A nanobody against a MerR family transcriptional regulator

The target was a MerR family transcriptional regulator from Flavobacteriaceae, possibly a single domain of the full protein. Its binding site was largely helical, with a short strand and loop near the N terminus, and mixed leucine and aromatic side chains with charged ones.

Target sequence: MDTQLIHLNDFCTSYEIEITFITELYNYDIIELKRVDDHQFIPLEELPKVEKMVRLHQDLNINIEGLEAVHQLLERNSAMQEELRLLKQKLNRLDAI

Starting nanobody: EVQLLESGGGEVQPGGSLRLSCAASGFTFSDYQMSWYRQAPGKQREWVSVITSPGWAFYAESVKGRFTISRDNAKNTLYLQMSSLRAEDTAVYYCAKLGTDLGGGGPDYWGQGTLVTVKP

Folding the sequences together gives this model.
């Protein structure tokens, strides 16, 4: 295991974004945050998603409700892709009969 | 195909400095977050630092203030400037490319590693 965590204050200062926006992403289940003692952190594996949500908000003016919709659609797309992969594996096994 | 090639490792005295480089190819370097990891003998690979595509750097606590990650997007090269080196910094250092998946993403490609030895 690694504790690859980025301090939320450092991220928000760098990206010039309010901490409250990032905590809203967490409250909407769009991202994960980790709390260690009294400090909040972004897990490294979440960094690409957090950055993209911030970019969509800052560059395209998508609000938190829009980002939730984007997140839900991307989750559904990912689930469909995984289901397709599994079905293709099943189909390949039947062809081997 | 994605390739990451580390260089710059070597032996150094405690308190010394080294600069690692990672030459990247096979992807649009400027679009991706890049990271350094290290693995000491007998230990698990651990995260050292990450730099985002706009150039913001973040560090593990154990190296904060001593190491500086940077990137040169024109040269497709990632750097790690290491200062105030200690014996516990002895490890094989790996360059890593992070994914861009909106569902999150840790490293998806790794270099071969470059050995840094800090003599006791």
């Amino acid at each position: 295991m690694d504790t690859q965590l980025i301090h939320l204050n450092d991220f928000c200062t760098s990206y010039e974004i309010e901490i409250t926006f990032i905590t809203e992403l967490y409250n909407y289940d769009i991202i994960e945050l980790k709390r260690v003692d009294d400090h909040q952190f972004i897990p490294l594996e979440e960094l690409p998603k957090v950055e993209k949500m911030v970019r969509l908000h800052q560059d395209l003016n998508i609000n938190i409700e829009g980002l939730e919709a984007v997140h839900q659609l991307l989750e559904r797309n990912s689930a469909m892709q995984e289901e397709l992969r599994l079905l293709k594996q099943k189909l390949n096994r039947l062809d081997a009969i | 195909e994605v390739q990451l090639l580390e260089s710059g490792g070597g032996e150094v005295q405690p308190g010394g400095s080294l600069r690692l480089s990672c030459a990247a190819s096979g992807f649009t370097f400027s679009d991706y977050q890049m990271s350094w990891y290290r693995q000491a003998p007998g230990k698990q690979r651990e995260w050292v630092s990450v730099i985002t595509s706009p150039g913001w750097a973040f560090y593990a606590e154990s190296v904060k203030g001593r190491f500086t990650i940077s990137r040169d997007n024109a040269k497709n090269t990632l750097y790690l400037q290491m200062s105030s080196l200690r014996a516990e910094d002895t490890a094989v250092y790996y360059c890593a490319k992070l994914g861009t998946d909106l569902g999150g993403g840790g490293p998806d490609y790794w270099g071969q590693g470059t050995l840094v030895t800090v003599k006791p």

All structures and binding effects described here were computed, and none was measured. Residues are numbered sequentially along each chain, not by an antibody scheme. Each candidate was made from, and compared with, the best design at that point, called the parent sequence.

1. The replacement T52V, in the binder's CDR2, was predicted to diminish binding. Threonine had hydrogen-bonded to target Y15 and rested against L47, whereas the valine candidate could not be placed reliably on the target. Since the two side chains are nearly the same size, the missing hydroxyl was the likely cause.

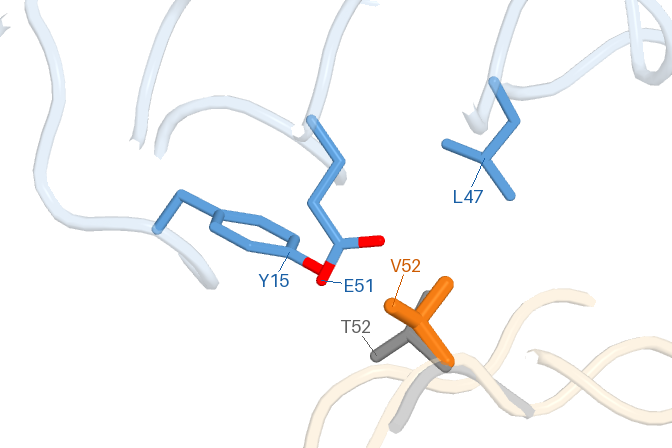
T52V laid onto the parent's pose, with the old side chain in gray, the new one in orange and target Y15, L47 and E51 in blue. Dashes in these pictures mark polar contacts in a single prediction; some don't hold up in repeat predictions, and the text doesn't count them.

2. With V50S in the framework, computed binding went down. Valine had lain against target L44 and L47, and no dependable pose emerged with serine. A small polar group was probably a poor partner for two leucines.

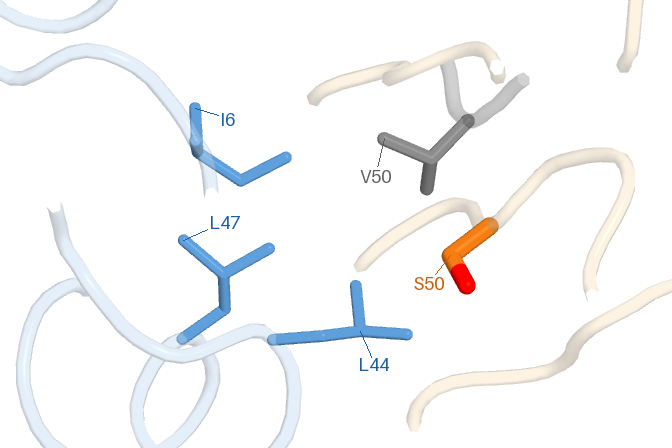
V50S beside target I6, L44 and L47.

3. P54M in CDR2 was favored by the calculation and entered the parent sequence. Proline had packed against target E51 alone; methionine also reached R55, and its backbone hydrogen-bonded to E51. The longer side chain and the backbone NH, which proline lacks, may both have helped. Nearby, binder T52 took over from Q33 as a hydrogen-bond partner of target E51.

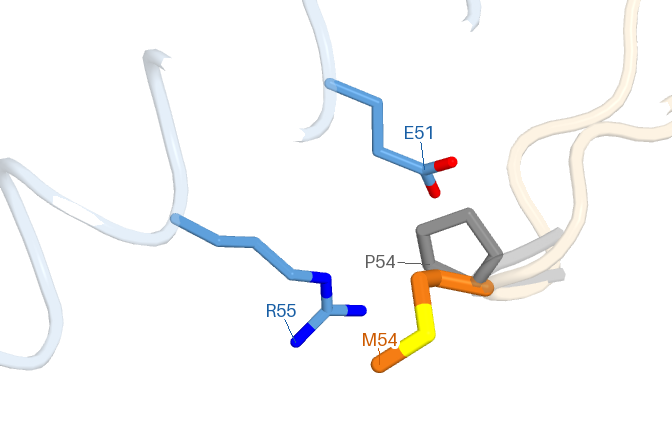
P54M with target E51 and R55, the earlier binder laid onto the new pose.

4. W56N in CDR2 left computed binding about level and was not kept. Tryptophan had covered target F11, Y15, I17, E51 and V54. In a shifted pose, asparagine stayed against Y15 and hydrogen-bonded to it and to S14, so polar contacts apparently made up for the lost packing.

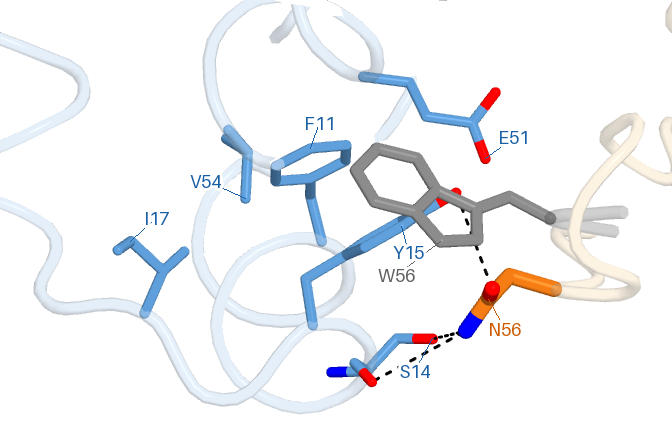
W56N among target F11, S14, Y15, I17, E51 and V54.

5. The predicted effect of G55P, also in CDR2, was neutral, and the parent sequence stood. Glycine had only grazed target Y15 and E51, and proline only grazed Y15. The loop seemed to tolerate a stiffer residue at this peripheral position, with some rearrangement of neighboring hydrogen bonds.

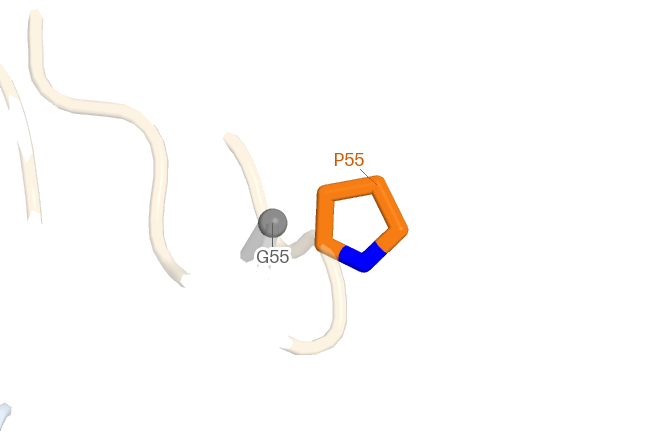
G55P, with no target residue near enough to be drawn.

6. The M54R candidate was expected to be a weaker binder. Arginine preserved methionine's backbone hydrogen bond to target E51 and its packing against E51 and R55. However, it brought a positive charge close to that of R55, making repulsion the most plausible explanation.

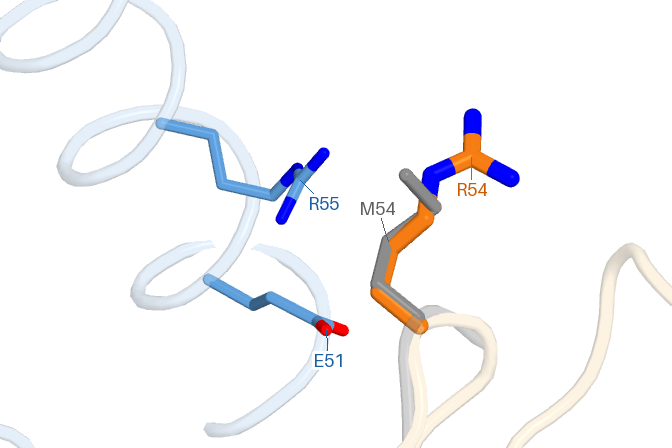
M54R next to target E51 and R55.

7. Q33N in CDR1 was predicted to boost binding and was carried forward. Glutamine had hydrogen-bonded to the backbone of target L44 and touched L47 and P48; the shorter amide bonded to E51 instead. The pose shifted, giving framework Y37 a hydrogen bond to target Q4 while binder M54 lost its packing. The benefit may therefore have come from the reseating as a whole.

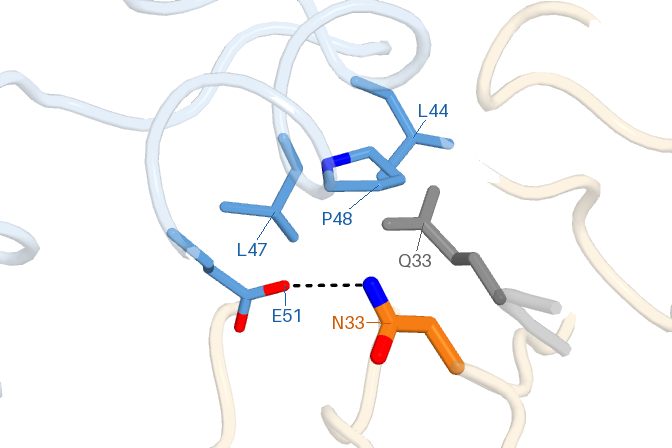
Q33N with target L44, L47, P48 and E51.

8. For F58N+L98I+D101N, spanning CDR2 and CDR3, the predicted effect was strongly negative. In the parent sequence, F58 had contacted target I6, D10, F11, S14 and Y15, binder L98 had met target L44, and binder D101 had formed a salt bridge with target K52. No credible complex was obtained, and the damage could not be assigned to any one replacement.

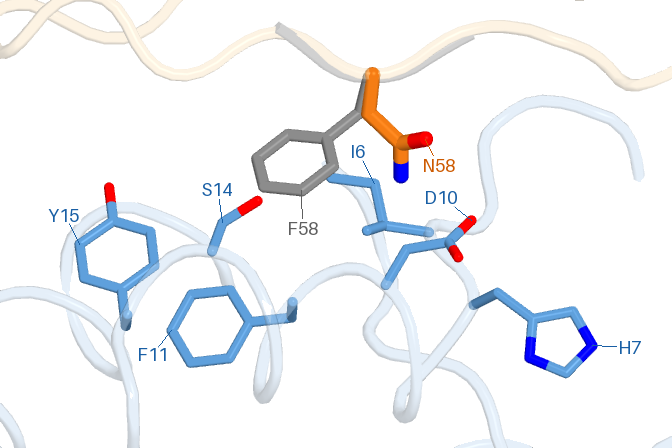
F58N laid onto the parent's pose, with target I6, H7, D10, F11, S14 and Y15.

9. W56F sent computed binding up and joined the parent sequence. Phenylalanine lay against target S14 and Y15, just as tryptophan had in the current pose. The contacts did not explain the preference for the smaller ring.

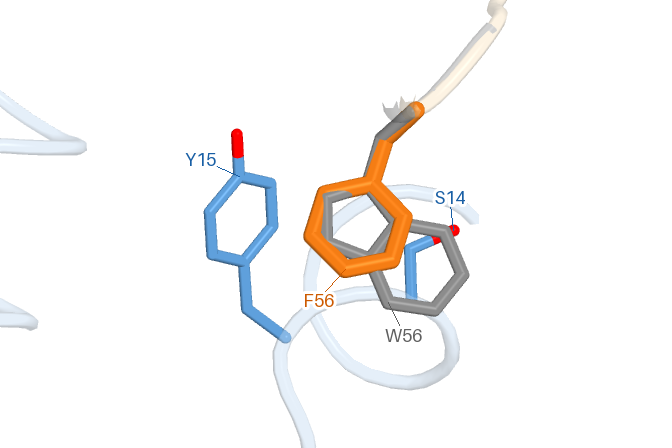
W56F against target S14 and Y15.

10. F58I was heavily disfavored by the calculation. The phenyl ring had spanned target I6 on the strand and D10, F11, S14 and Y15 on the adjoining helix, and with isoleucine the binder found no convincing pose. Hydrophobicity alone appeared insufficient here, perhaps because a branched side chain cannot reproduce a broad, flat face.

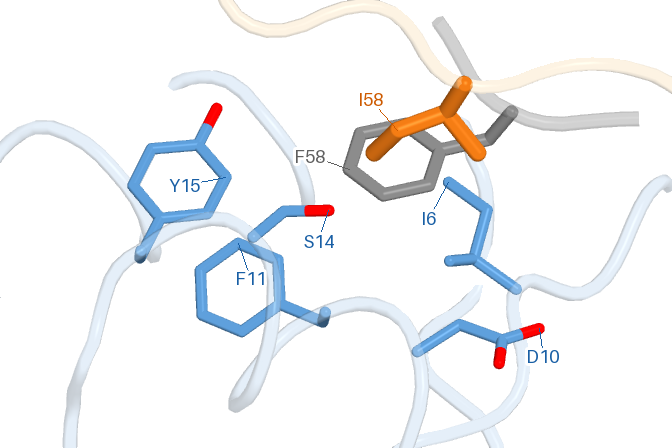
F58I among target I6, D10, F11, S14 and Y15.

11. T52I+M54P+T100D was expected to make a far weaker binder. It removed the hydroxyl that bonded to target Y15, restored proline at binder position 54 and put a charge in CDR3 near target P48. The complex could not be modelled with confidence. Earlier candidates cast suspicion on the first two replacements, but their effects were not separated here.

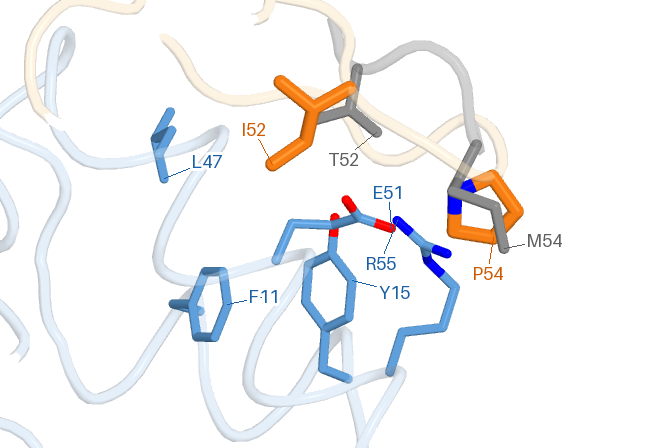
T52I and M54P with target F11, Y15, L47, E51 and R55.

12. With F58M, computed binding fell steeply. Methionine still reached target I6 and F11 and added L47, but gave up D10, S14 and Y15, while framework W47 lost contact with target L5. A flexible chain, like a branched one, seemed unable to stand in for the aromatic ring.

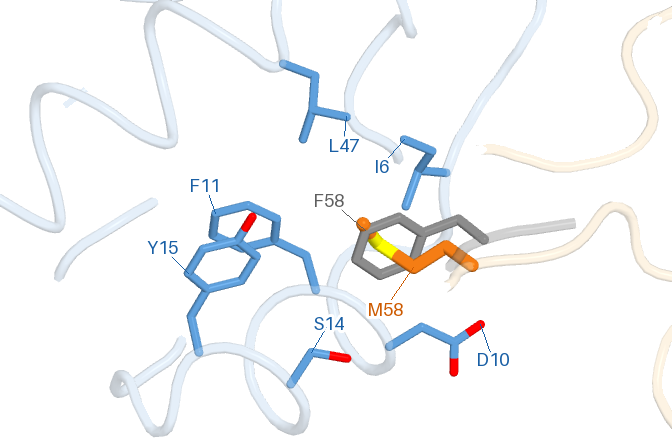
F58M among target I6, D10, F11, S14, Y15 and L47.

13. T52Q was predicted to diminish binding greatly. Glutamine kept the hydrogen bond to target Y15, added one to E51 and touched L47. Yet binder N33 lost its own bond to E51, and framework W47 and V50 each lost a packing contact. The longer side chain probably made its contacts at its neighbors' expense.

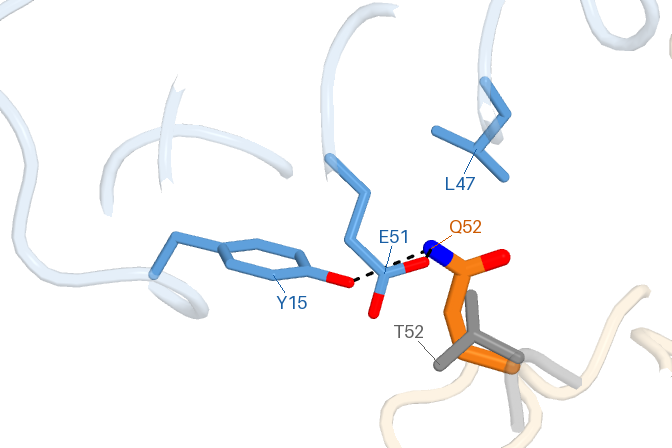
T52Q beside target Y15, L47 and E51.

14. The CDR3 combination G99S+G103F+G104D had a positive predicted effect, and all three replacements were kept. Where G103 had made no steady contact, phenylalanine lay along target L74, E75 and S78. Binder S99 and D104, like the glycines before them, only brushed target P48 and E45, respectively, while binder L102 gained packing against target P48 and K52. The new aromatic contact was a plausible contributor, although it was never tested alone.

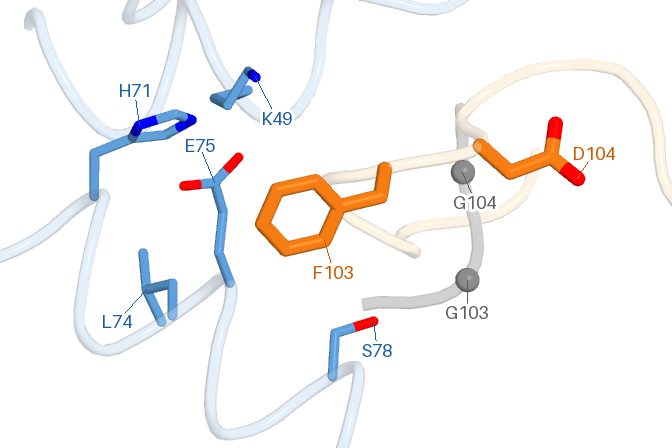
G103F and G104D with target K49, H71, L74, E75 and S78, the earlier binder laid onto the new pose.

15. D101Y+L102Y+P107H, again in CDR3, was disfavored by the calculation. Both tyrosines touched more of the target than their predecessors, Y101 hydrogen-bonding to target E75 and Y102 to target H71, while H107 made no lasting contact. Meanwhile, framework Y37 lost its hold on target Q4, and binder F103 parted from E75. These losses may have outweighed the gains, though no single replacement could be blamed.

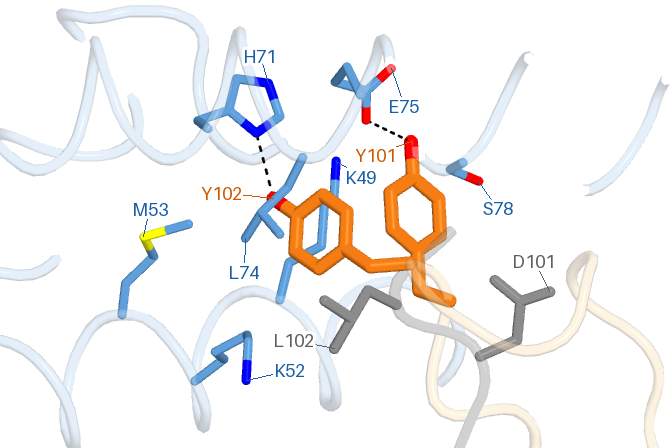
L102Y and D101Y with target K49, K52, M53, H71, L74, E75 and S78.

16. M54E made no appreciable difference to computed binding and was not adopted. By now methionine only skimmed target Y15 and R55, whereas glutamate formed a salt bridge with R55. An ion pair at the rim of an interface often does little more than repay the cost of shedding water, which may have been the case here.

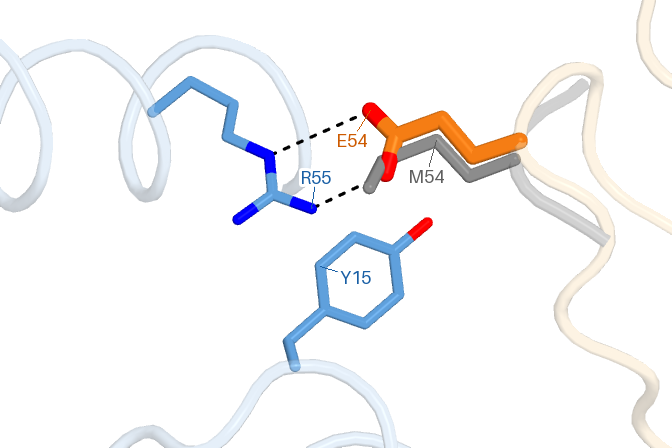
M54E near target Y15 and R55.

17. The T52R candidate was expected to be a much weaker binder. Threonine had sat in light contact with target Y15, L47 and E51; arginine hydrogen-bonded to the first, packed against the second and formed a salt bridge with the third. As with glutamine, binder N33 lost its bond to E51 and framework W47 lost target L5, again suggesting too little room for a long side chain.

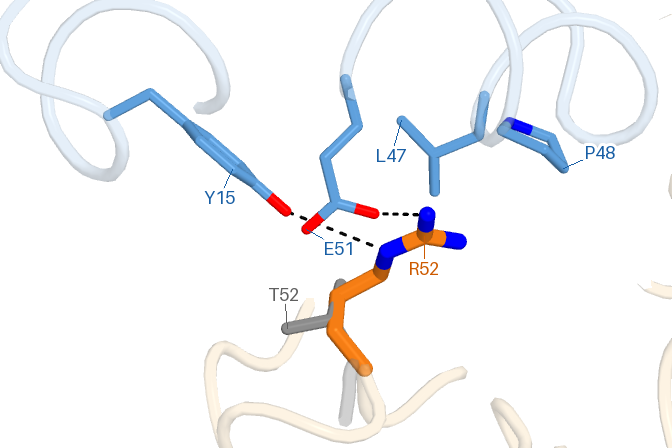
T52R with target Y15, L47, P48 and E51.

The best design overall was candidate 14, which carried Q33N+P54M+W56F+G99S+G103F+G104D. It was predicted to bind far better than the starting nanobody, and its interface was modelled with confidence.

Final sequence: EVQLLESGGGEVQPGGSLRLSCAASGFTFSDYNMSWYRQAPGKQREWVSVITSMGFAFYAESVKGRFTISRDNAKNTLYLQMSSLRAEDTAVYYCAKLSTDLFDGGPDYWGQGTLVTVKP

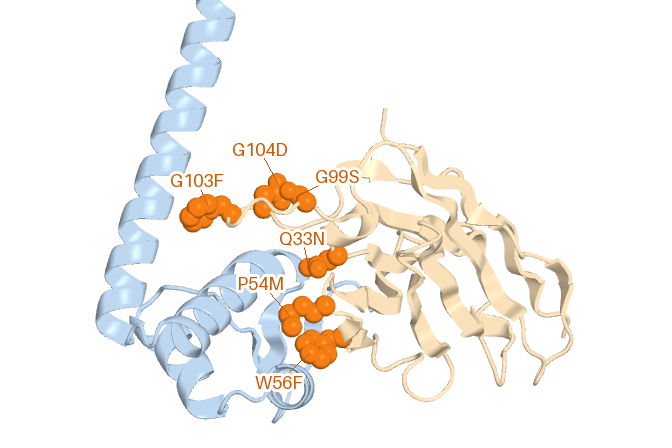
The final complex, with the target in pale blue, the binder in pale orange and the side chains that differ from the start as orange spheres.

Taken together, the predictions favored a binder with hydrophobic side chains spread across the site. In CDR2, they called for the aromatic F58 over target I6, F11 and Y15, with F56 against target S14 and Y15. Binder V50 and L98 covered target L44, and framework W47 lay along target Q4 to I6. In CDR3, L102 and F103 extended the interface to the helix bearing target L74. Polar links accompanied this packing: binder N33 to target E51, Y37 to Q4, K64 to D10, and the backbone of G105 to that of E45. Of these links, only position 33 was varied, and there the shorter amide was preferred.

The calculations also favored a small hydroxyl-bearing residue at binder position 52, where every departure from threonine fared worse, and either methionine or glutamate at position 54. They argued against a nonaromatic residue at 58, serine at 50, and proline or a positive charge at 54. Extra hydrogen bonds and salt bridges did not by themselves raise predicted binding, least of all when they came with the loss of contacts already in place.